# Mutating a minibinder against succinate–CoA ligase

The target is succinate–CoA ligase from Actinomycetota, possibly a single domain of it.

Target sequence: MDQAERDELTGIYRDARMIAVVGASADPAKAAHQIPLYLQQQGYRIRPVNPRGGELFGEPVATTLSEVAGPVDVVDVFRPAAEAAGIARQAVAIGAKVLWLQLGIADDEARRIAEEAGLTVVMDRCMLAVHRELGLGPLRAAA

Starting binder: REEAMRRMLEEAERLRRRMAGRGEEAAPSGDFLFRAAKNLPFIARYPEAQEQFVARARRFAENSLSGEERERFLRILEELAEAFRR

In silico complex, binder last:
């Protein structure tokens, strides 16, 4: 990871407060559960999104992105690449700042859509792994 | 359609400026609306994006606006939603 990429990714974590997690899972063995839980433990507000609804991480599960309460900084995606362009359009429509496609998920059309609308795009990266690689610690690190 | 989108963008910009001018902190409910509204020409191309924008904007008005300001915003938003439904 070069310095420019490191700086950009660091900025995302430092500026973010609210992360909408599209495809959040109740299964503790899945990345779509483990990674949002990690980010919540680091101080980020997690807004799970899944058509099944319910409750995850102590939060109501929105069935669509538009149902997420409050501003969304990062749209964090755990859905197949074939769905990414549609999710990018929704991220644009709700005024998000970042579209993040998790490890193993990349789509050039989703990236083009989001970037043309002014969002920062990260693809094929694990938010947990990157957070640790950057050495950032919790959002409200002990002063 | 273009006229309705222009009015929505102008109203979003006006609200963002009004809310920022009050000296309120950076948890501004108007910033996300303005960011989305700048992209209305793109949003208008996709029914799912249209639905997401309208639903979120309505929620913004219900939670963040009141009185005549809410009523004006909702009227502009309904005109946009009608233009989307052609």
């Amino acid at each position: 990871m070069d310095q420019a990429e490191r700086d950009e990714l660091t900025g995302i974590y430092r500026d973010a407060r609210m992360i909408a997690v599209v495809g959040a899972s109740a299964d503790p063995a899945k990345a779509a559960h483990q990674i949002p839980l990690y980010l919540q433990q680091q101080g980020y507000r997690i807004r799970p999104v899944n058509p099944r609804g319910g409750e995850l991480f102590g939060e109501p599960v929105a069935t669509t992105l538009s149902e997420v309460a409050g501003p969304v900084d990062v749209v964090d995606v755990f859905r197949p690449a074939a769905e990414a362009a549609g999710i990018a359009r929704q991220a644009v429509a709700i005024g998000a700042k970042v579209l993040w496609l998790q490890l193993g998920i990349a789509d050039d059309e989703a990236r083009r859509i989001a970037e043309e609308a002014g969002l920062t795009v990260v693809m094929d990266r694990c938010m947990l792994a990157v957070h640790r690689e950057l050495g950032l610690g919790p959002l409200r690190a002990a002063a | 359609r273009e006229e309705a989108m222009r009015r929505m963008l102008e109203e979003a910009e006006r609200l963002r400026r009004r809310m920022a001018g009050r000296g309120e902190e950076a948890a501004p409910s108007g910033d996300f609306l303005f960011r989305a509204a700048k992209n209305l020409p793109f949003i208008a191309r996709y029914p799912e994006a249209q639905e997401q924008f309208v639903a979120r904007a309505r929620r913004f008005a219900e939670n963040s606006l009141s009185g005549e300001e809410r009523e004006r915003f909702l009227r502009i938003l309904e005109e946009l939603a009608e233009a989307f439904r052609r």

Nothing here is measured in an assay; every structure and every effect on binding is a model's prediction.

## Mutant 1

Problem: Are E to L at position 48 and R to K at position 56 likely to make the starting binder, our baseline, stickier toward the target?

Solution: No, likely far less sticky. In the baseline's third helix, E48 forms a salt bridge with target R89, while R56 hydrogen-bonds to the target backbone at V68, G70 and I94. The mutant has no reliable placement. Leucine lacks the charge and lysine lacks arginine's broad hydrogen-bonding head, so either mutation could be responsible.

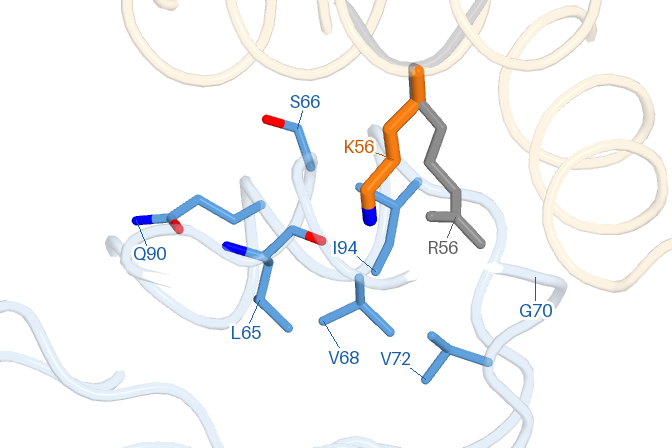
R to K at position 56, overlaid on the baseline pose, with the old side chain gray, the new one orange and target residues including V68, G70 and I94 blue. Only one of the repeated predictions is pictured each time, with dashes for its possible hydrogen bonds; only those that persist from model to model count as bonds in the text.

## Mutant 2

Problem: Does E to I at position 48 undermine what the baseline already does well?

Solution: Yes, it severely undermines predicted binding, leaving the pose uncertain. Isoleucine is hydrophobic and cannot form a salt bridge with target R89, which suggests that this site favors an acidic side chain.

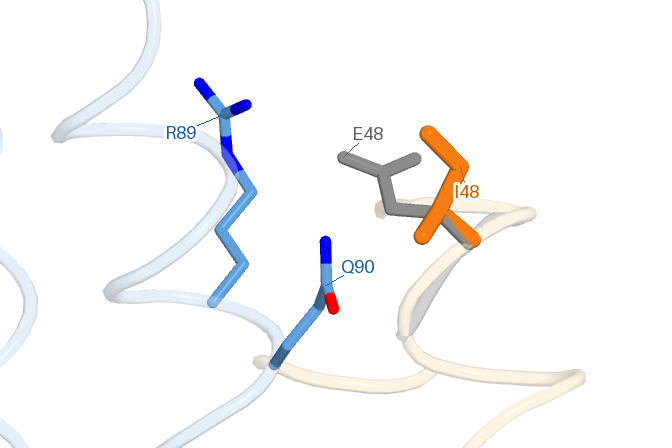
E to I at position 48, overlaid on the baseline pose beside target R89 and Q90.

## Mutant 3

Problem: Is the binder worse than the baseline after R to A at position 35 and F to Y at position 42?

Solution: Yes, it is predicted to bind far worse. Both positions lie in the binder's second helix. Alanine still touches target G95 but loses arginine's hydrogen bond to its backbone. Tyrosine gives up phenylalanine's packing against target R89, V92 and I113 for E116 and A117, and binder N39 loses its hold on A117. New polar contacts with target E116 apparently do not compensate, though the blame cannot be divided between the mutations.

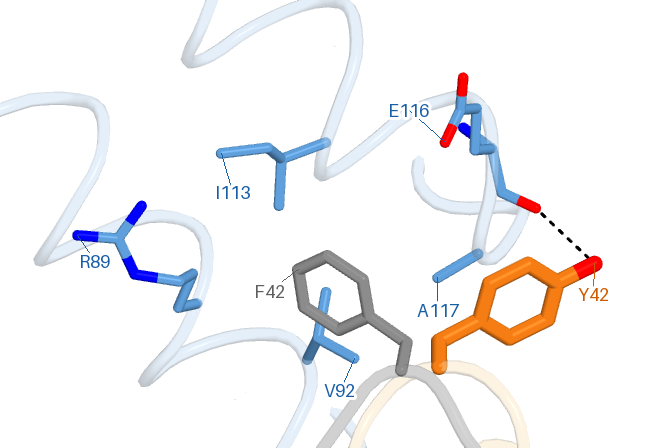
F to Y at position 42, with target R89, V92, I113, E116 and A117.

## Mutant 4

Problem: Are Q to V at position 52 and N to R at position 63 likely to make the binder stickier?

Solution: No, likely about unchanged, and neither is kept. On the third helix, valine loses glutamine's hydrogen bond to the backbone of target S66 but rests against S66 and A93. The arginine only grazes target A69 and G70. Elsewhere, binder R45 gains a salt bridge with target E116 and binder R56 loses its hydrogen bond to target I94, so gains and losses may cancel.

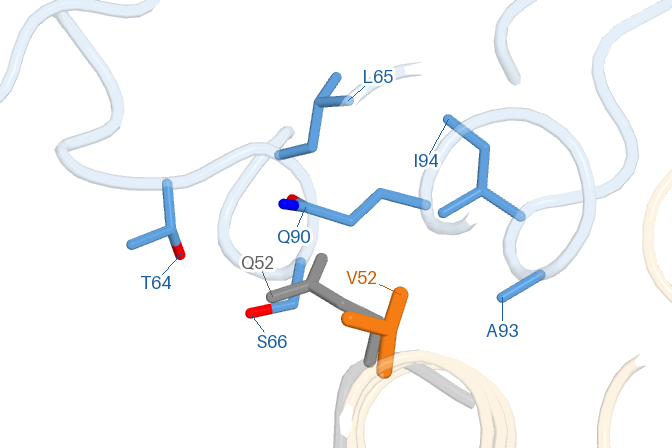
Q to V at position 52, with target S66, Q90 and A93.

## Mutant 5

Problem: Do Y to M at position 46 and F to W at position 53 undermine the baseline's strengths?

Solution: Yes, predicted binding falls sharply, and no dependable pose emerges. In the baseline, loop residue Y46 lies against target R89, and F53 on the third helix just brushes target A93. Losing the tyrosine ring or accommodating a bulkier tryptophan could each be costly.

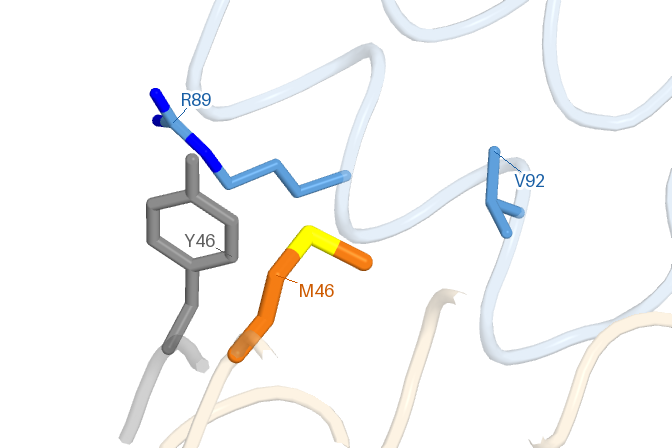
Y to M at position 46, with target R89 and V92.

## Mutant 6

Problem: Is the binder worse after Y to N at position 46 and R to Y at position 56?

Solution: Yes, it is predicted to bind worse. Asparagine still contacts target R89 and tyrosine still contacts target I94, but arginine's hydrogen bonds to the target backbone disappear, as does the one from binder N39 to target A117. These losses may outweigh the extra packing that binder F32 gains, although neither mutation is tested alone.

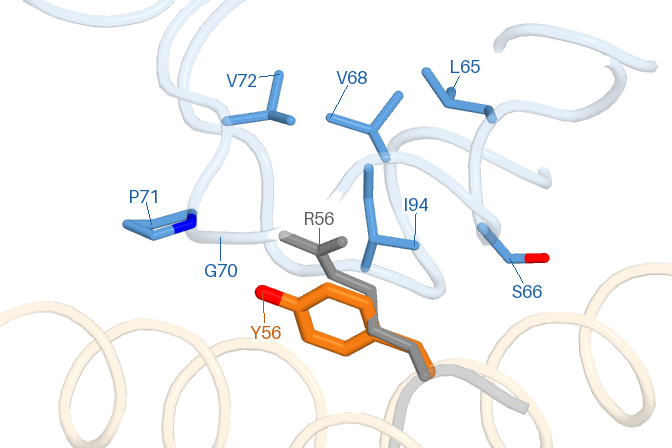
R to Y at position 56, with target V68, G70 and I94.

## Mutant 7

Problem: Is R to E at position 59 likely to make the binder stickier?

Solution: No, likely far less sticky. Binder R59, on the third helix, hydrogen-bonds to the backbone of target S66 and lies against E67. The mutant cannot be placed with confidence, plausibly because glutamate cannot donate that bond and brings negative charge toward the acidic E67.

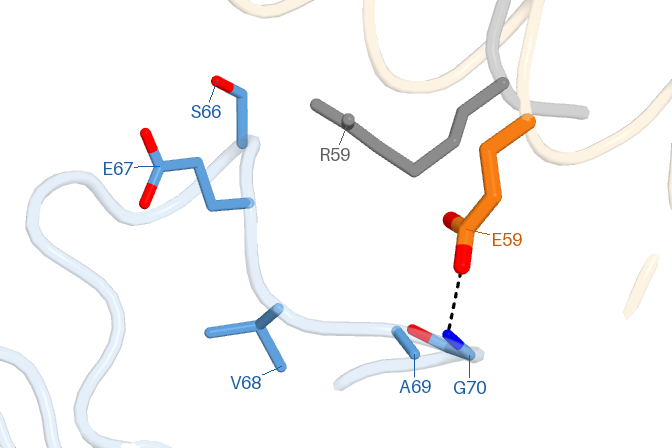
R to E at position 59, with target S66 and E67.

## Mutant 8

Problem: Does F to M at position 53 undermine what the baseline does well?

Solution: Yes, it greatly weakens modelled binding and leaves no trustworthy pose. Binder F53 hardly reaches target A93, so its contacts do not explain the loss. Its ring may instead support the packing of the binder's own helices.

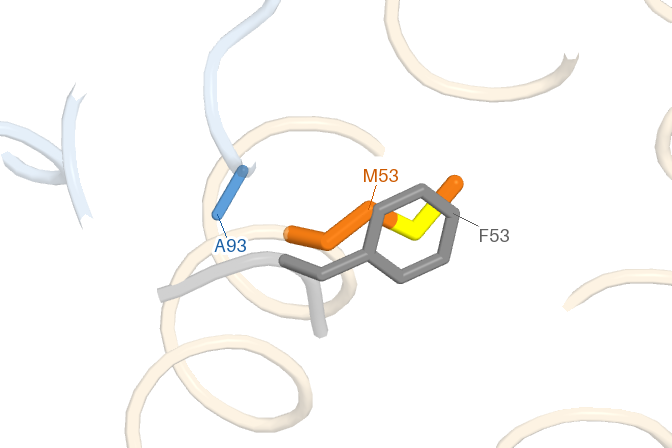
F to M at position 53, with target A93.

## Mutant 9

Problem: Is the binder worse than the baseline after Y to W at position 46?

Solution: Yes, it is expected to bind far worse. Tryptophan still leans on target R89, but binder F42 loses that residue, and binder N39 shifts its backbone hydrogen bond from target A117 to V92. The larger ring seems to disturb its neighbors, at a cost that a new salt bridge between binder R35 and target D73 does not repay.

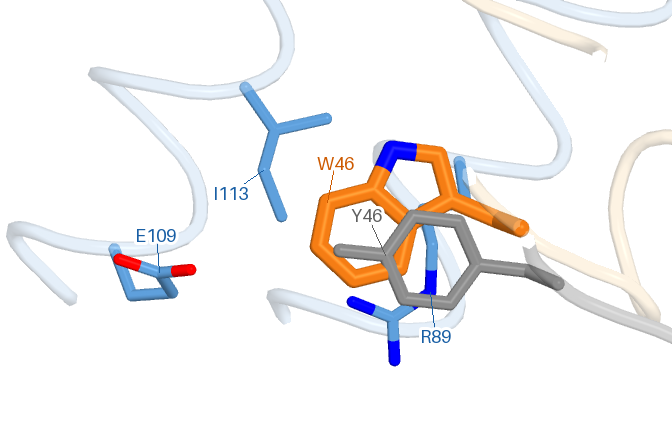
Y to W at position 46, with target R89, E109 and I113.

## Mutant 10

Problem: Is F to L at position 32 likely to make the binder stickier?

Solution: No, likely much less sticky, with no settled pose. Binder F32, on the second helix, rests on P71 in a target loop. Aromatic rings often pair well with proline, and branched leucine may fit awkwardly here, but this does not establish that a ring is required.

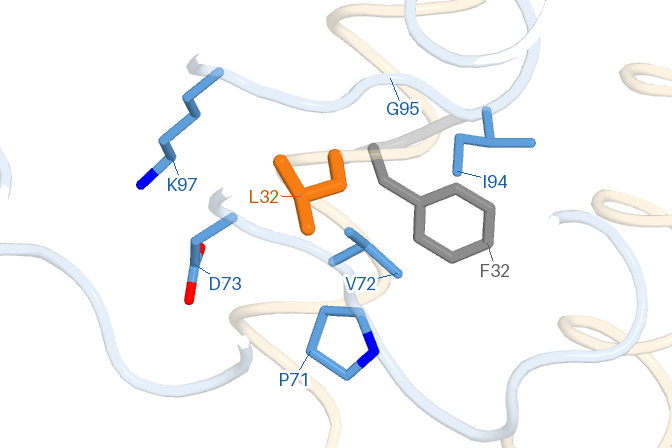
F to L at position 32, with target P71, D73 and K97.

## Mutant 11

Problem: Does R to Y at position 35 undermine the baseline's hold on the target?

Solution: Yes, the predicted hold is far weaker and the placement doubtful. Binder R35 hydrogen-bonds to the backbone of target G95 and lies along K97. Tyrosine removes the like-charge pairing with K97, so arginine's reach and hydrogen bonding probably matter more than that repulsion.

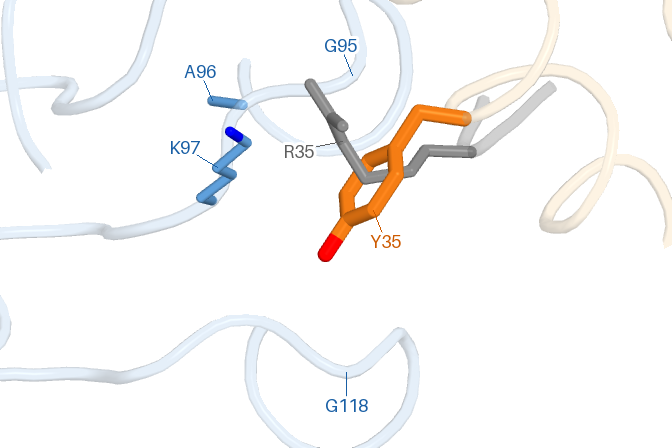
R to Y at position 35, with target G95, A96 and K97.

## Mutant 12

Problem: Is the binder worse after F to R at position 53 and R to K at position 56?

Solution: Yes, it is predicted to bind far worse, without a reliable pose. Arginine puts a charge where the binder may need hydrophobic support, and lysine may not reproduce the hydrogen bonds from binder R56 to target V68, G70 and I94. Their effects cannot be separated.

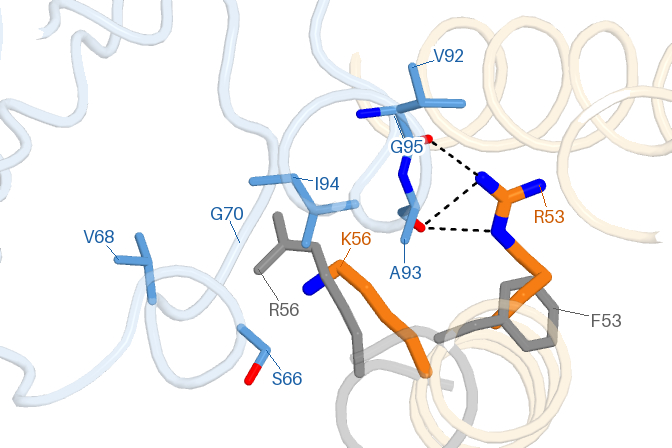
F to R at position 53 and R to K at position 56, with target V68, G70, A93 and I94.

## Mutant 13

Problem: Is E to S at position 48 likely to make the binder stickier?

Solution: No, likely far less sticky, and its position on the target is unresolved. Serine is polar, but short and uncharged. Since it fails as isoleucine does, the missing ingredient is probably negative charge near target R89.

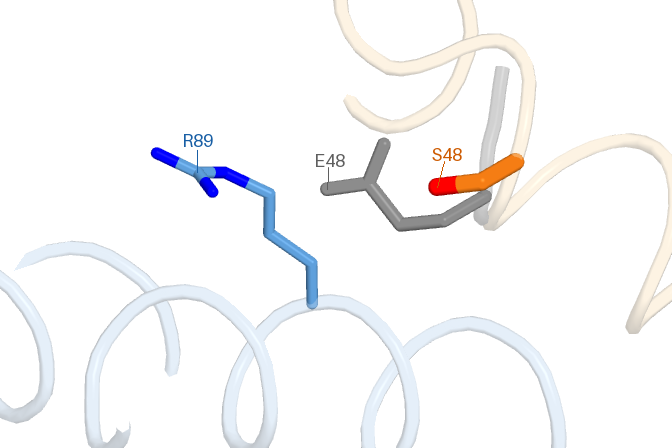
E to S at position 48, overlaid on the baseline pose beside target R89.

## Mutant 14

Problem: Does P to R at position 28 undermine what the baseline does well?

Solution: No, it builds on it, with better predicted binding. Proline, in the second helix, only skims target P71. Arginine packs against target R17 and P71 and forms a salt bridge with D73, while binder F32 gains contact with target V72, D73 and K97. The added reach and complementary charge seem to outweigh a lost hydrogen bond from binder R56 to target I94. This mutant becomes the baseline.

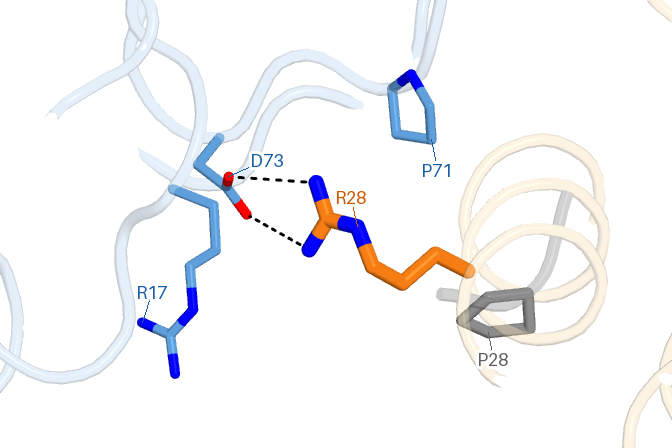
P to R at position 28, with target R17, P71 and D73.

## Mutant 15

Problem: Is the binder worse than the new baseline after I to V at position 43 and A to K at position 49?

Solution: Yes, computed binding is far worse, with no convincing pose. Binder I43, on the second helix, sits against target A93, and binder A49, on the third, lightly touches target R89 and A93. Valine may leave a gap, while lysine may crowd the site and repel R89; either could account for the drop.

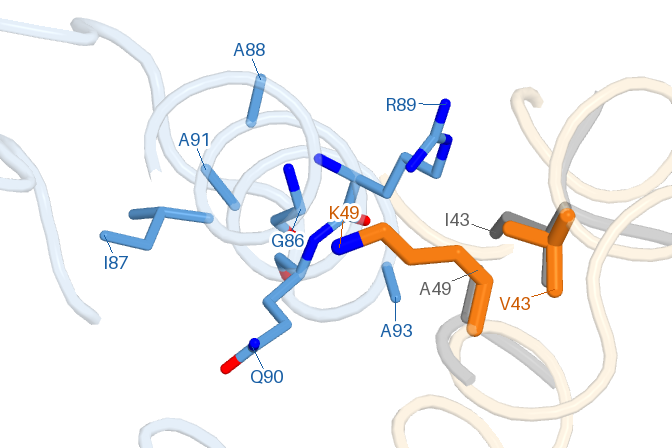
I to V at position 43 and A to K at position 49, overlaid on the baseline pose near target R89, Q90 and A93.

## Mutant 16

Problem: Are F to A at position 32 and A to G at position 55 likely to make the binder stickier?

Solution: Yes, likely far stickier. Binder F32 covers target P71, V72, D73, G95 and K97, whereas alanine only grazes P71, I94 and G95. Position 55, on the third helix, scarcely meets target S66 before or after. Binder R28 gains a hydrogen bond to the backbone of target D15, and binder Q52 loses one to target S66.

Removing the ring may let R28 settle better, an option the earlier leucine mutant lacked. Still, the contacts do not fully explain so large a gain, and neither mutation can be credited alone. Both join the baseline.

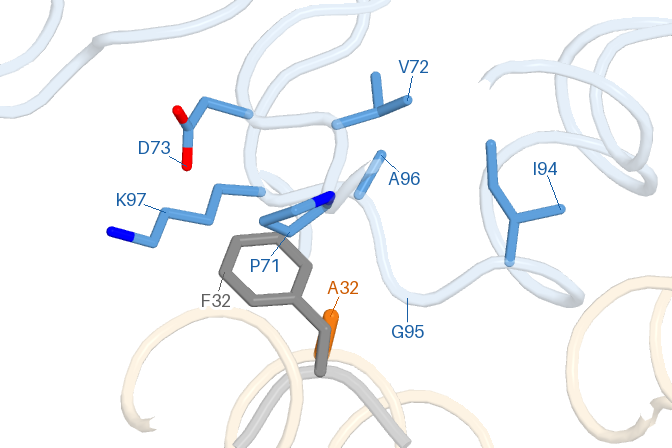
F to A at position 32, with target P71, D73, I94 and G95.

## Mutant 17

Problem: Do E to Y at position 24 and F to W at position 42 undermine this baseline's strengths?

Solution: Yes, predicted binding suffers greatly. On the second helix, tyrosine replaces glutamate's salt bridge to target R17 with a hydrogen bond and packing. Tryptophan keeps phenylalanine's partners, target R89, V92 and I113, while binder R28 moves its backbone hydrogen bond from target D15 to P71. The lost charge pair, the added bulk or both may be responsible.

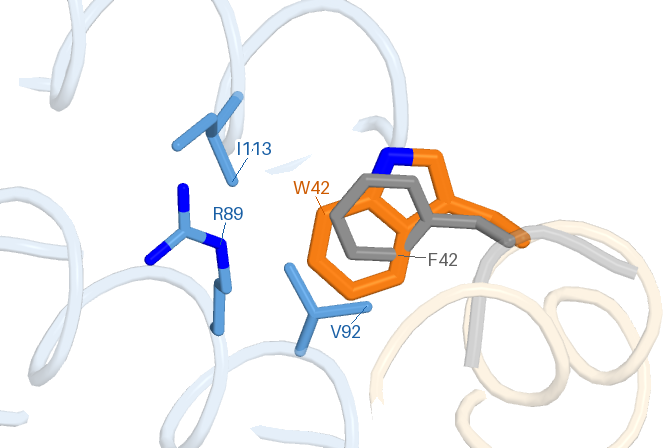
F to W at position 42, with target R89, V92 and I113.

## Mutant 18

Problem: Is the binder worse after Y to E at position 46 and R to N at position 59?

Solution: No, it is predicted to bind about the same. Glutamate keeps tyrosine's contact with target R89 and adds a salt bridge. Asparagine gives up arginine's salt bridge with target E67 but hydrogen-bonds to the target backbone at S66, E67 and V68. The trades may balance, and the baseline stays unchanged.

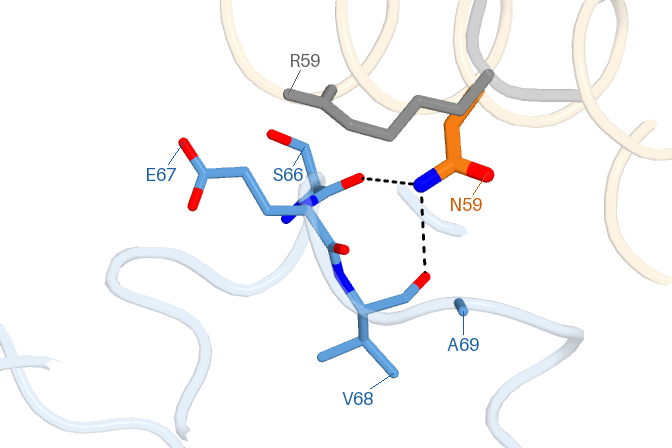
R to N at position 59, with target S66, E67 and V68.

## Mutant 19

Problem: Are E to D at position 48 and R to M at position 56 likely to make the binder stickier?

Solution: Yes, likely stickier. In this baseline, binder E48 hydrogen-bonds to target Q90; the shorter aspartate instead forms a salt bridge with target R89. Methionine loses arginine's hydrogen bonds to the backbone of target V68 and G70 but stays against I94, a suitable hydrophobic partner. Those bonds therefore seem dispensable here, though each mutation's share of the gain is unknown. Both are kept.

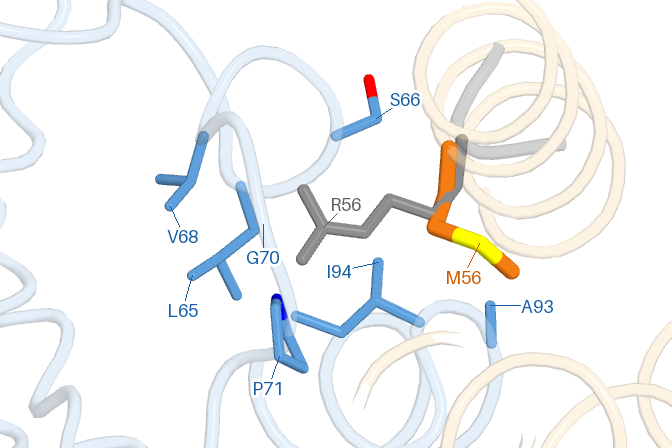
R to M at position 56, with target V68, G70 and I94.

## What the target wants from a binder

The best design is mutant 19, predicted to bind far better than the start, with a confidently modelled interface. It carries P to R at position 28, F to A at position 32, E to D at position 48, A to G at position 55 and R to M at position 56.

Final binder: REEAMRRMLEEAERLRRRMAGRGEEAARSGDALFRAAKNLPFIARYPDAQEQFVGMARRFAENSLSGEERERFLRILEELAEAFRR

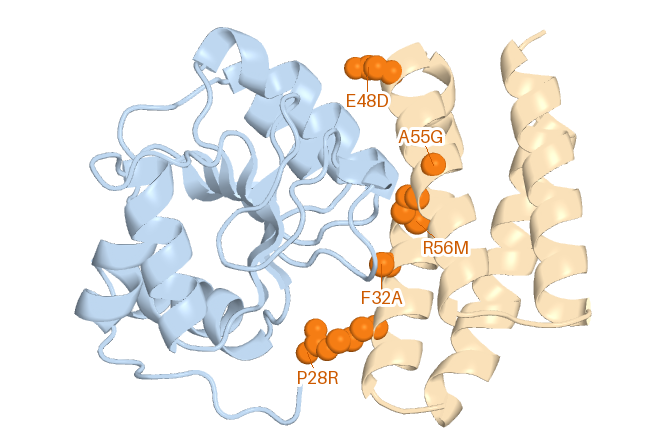
The whole final complex, with the target pale blue, the binder pale orange and side chains that differ from the start as orange spheres.

The predictions favor a hydrophobic center flanked by charge pairs. At the center, binder F42, I43 and M56 cover target V92, I113, A93 and I94. On one flank, position 48 needs an acid near target R89. On the other, binder R28 pairs with target D15 and D73, and binder E24 with target R17. With R28 present, small residues at positions 32 and 55 are favored together.

The favored design also hydrogen-bonds to the target backbone through binder R35, N39, Q52 and R59. There is some latitude: valine at 52 and asparagine at 59 are each tolerated alongside a second mutation.

The predictions argue against neutral residues at binder position 48, glutamate at 59, tryptophan at 46, tyrosine at 35 and leucine at 32. They also favor keeping binder F53, despite how little of the target it touches.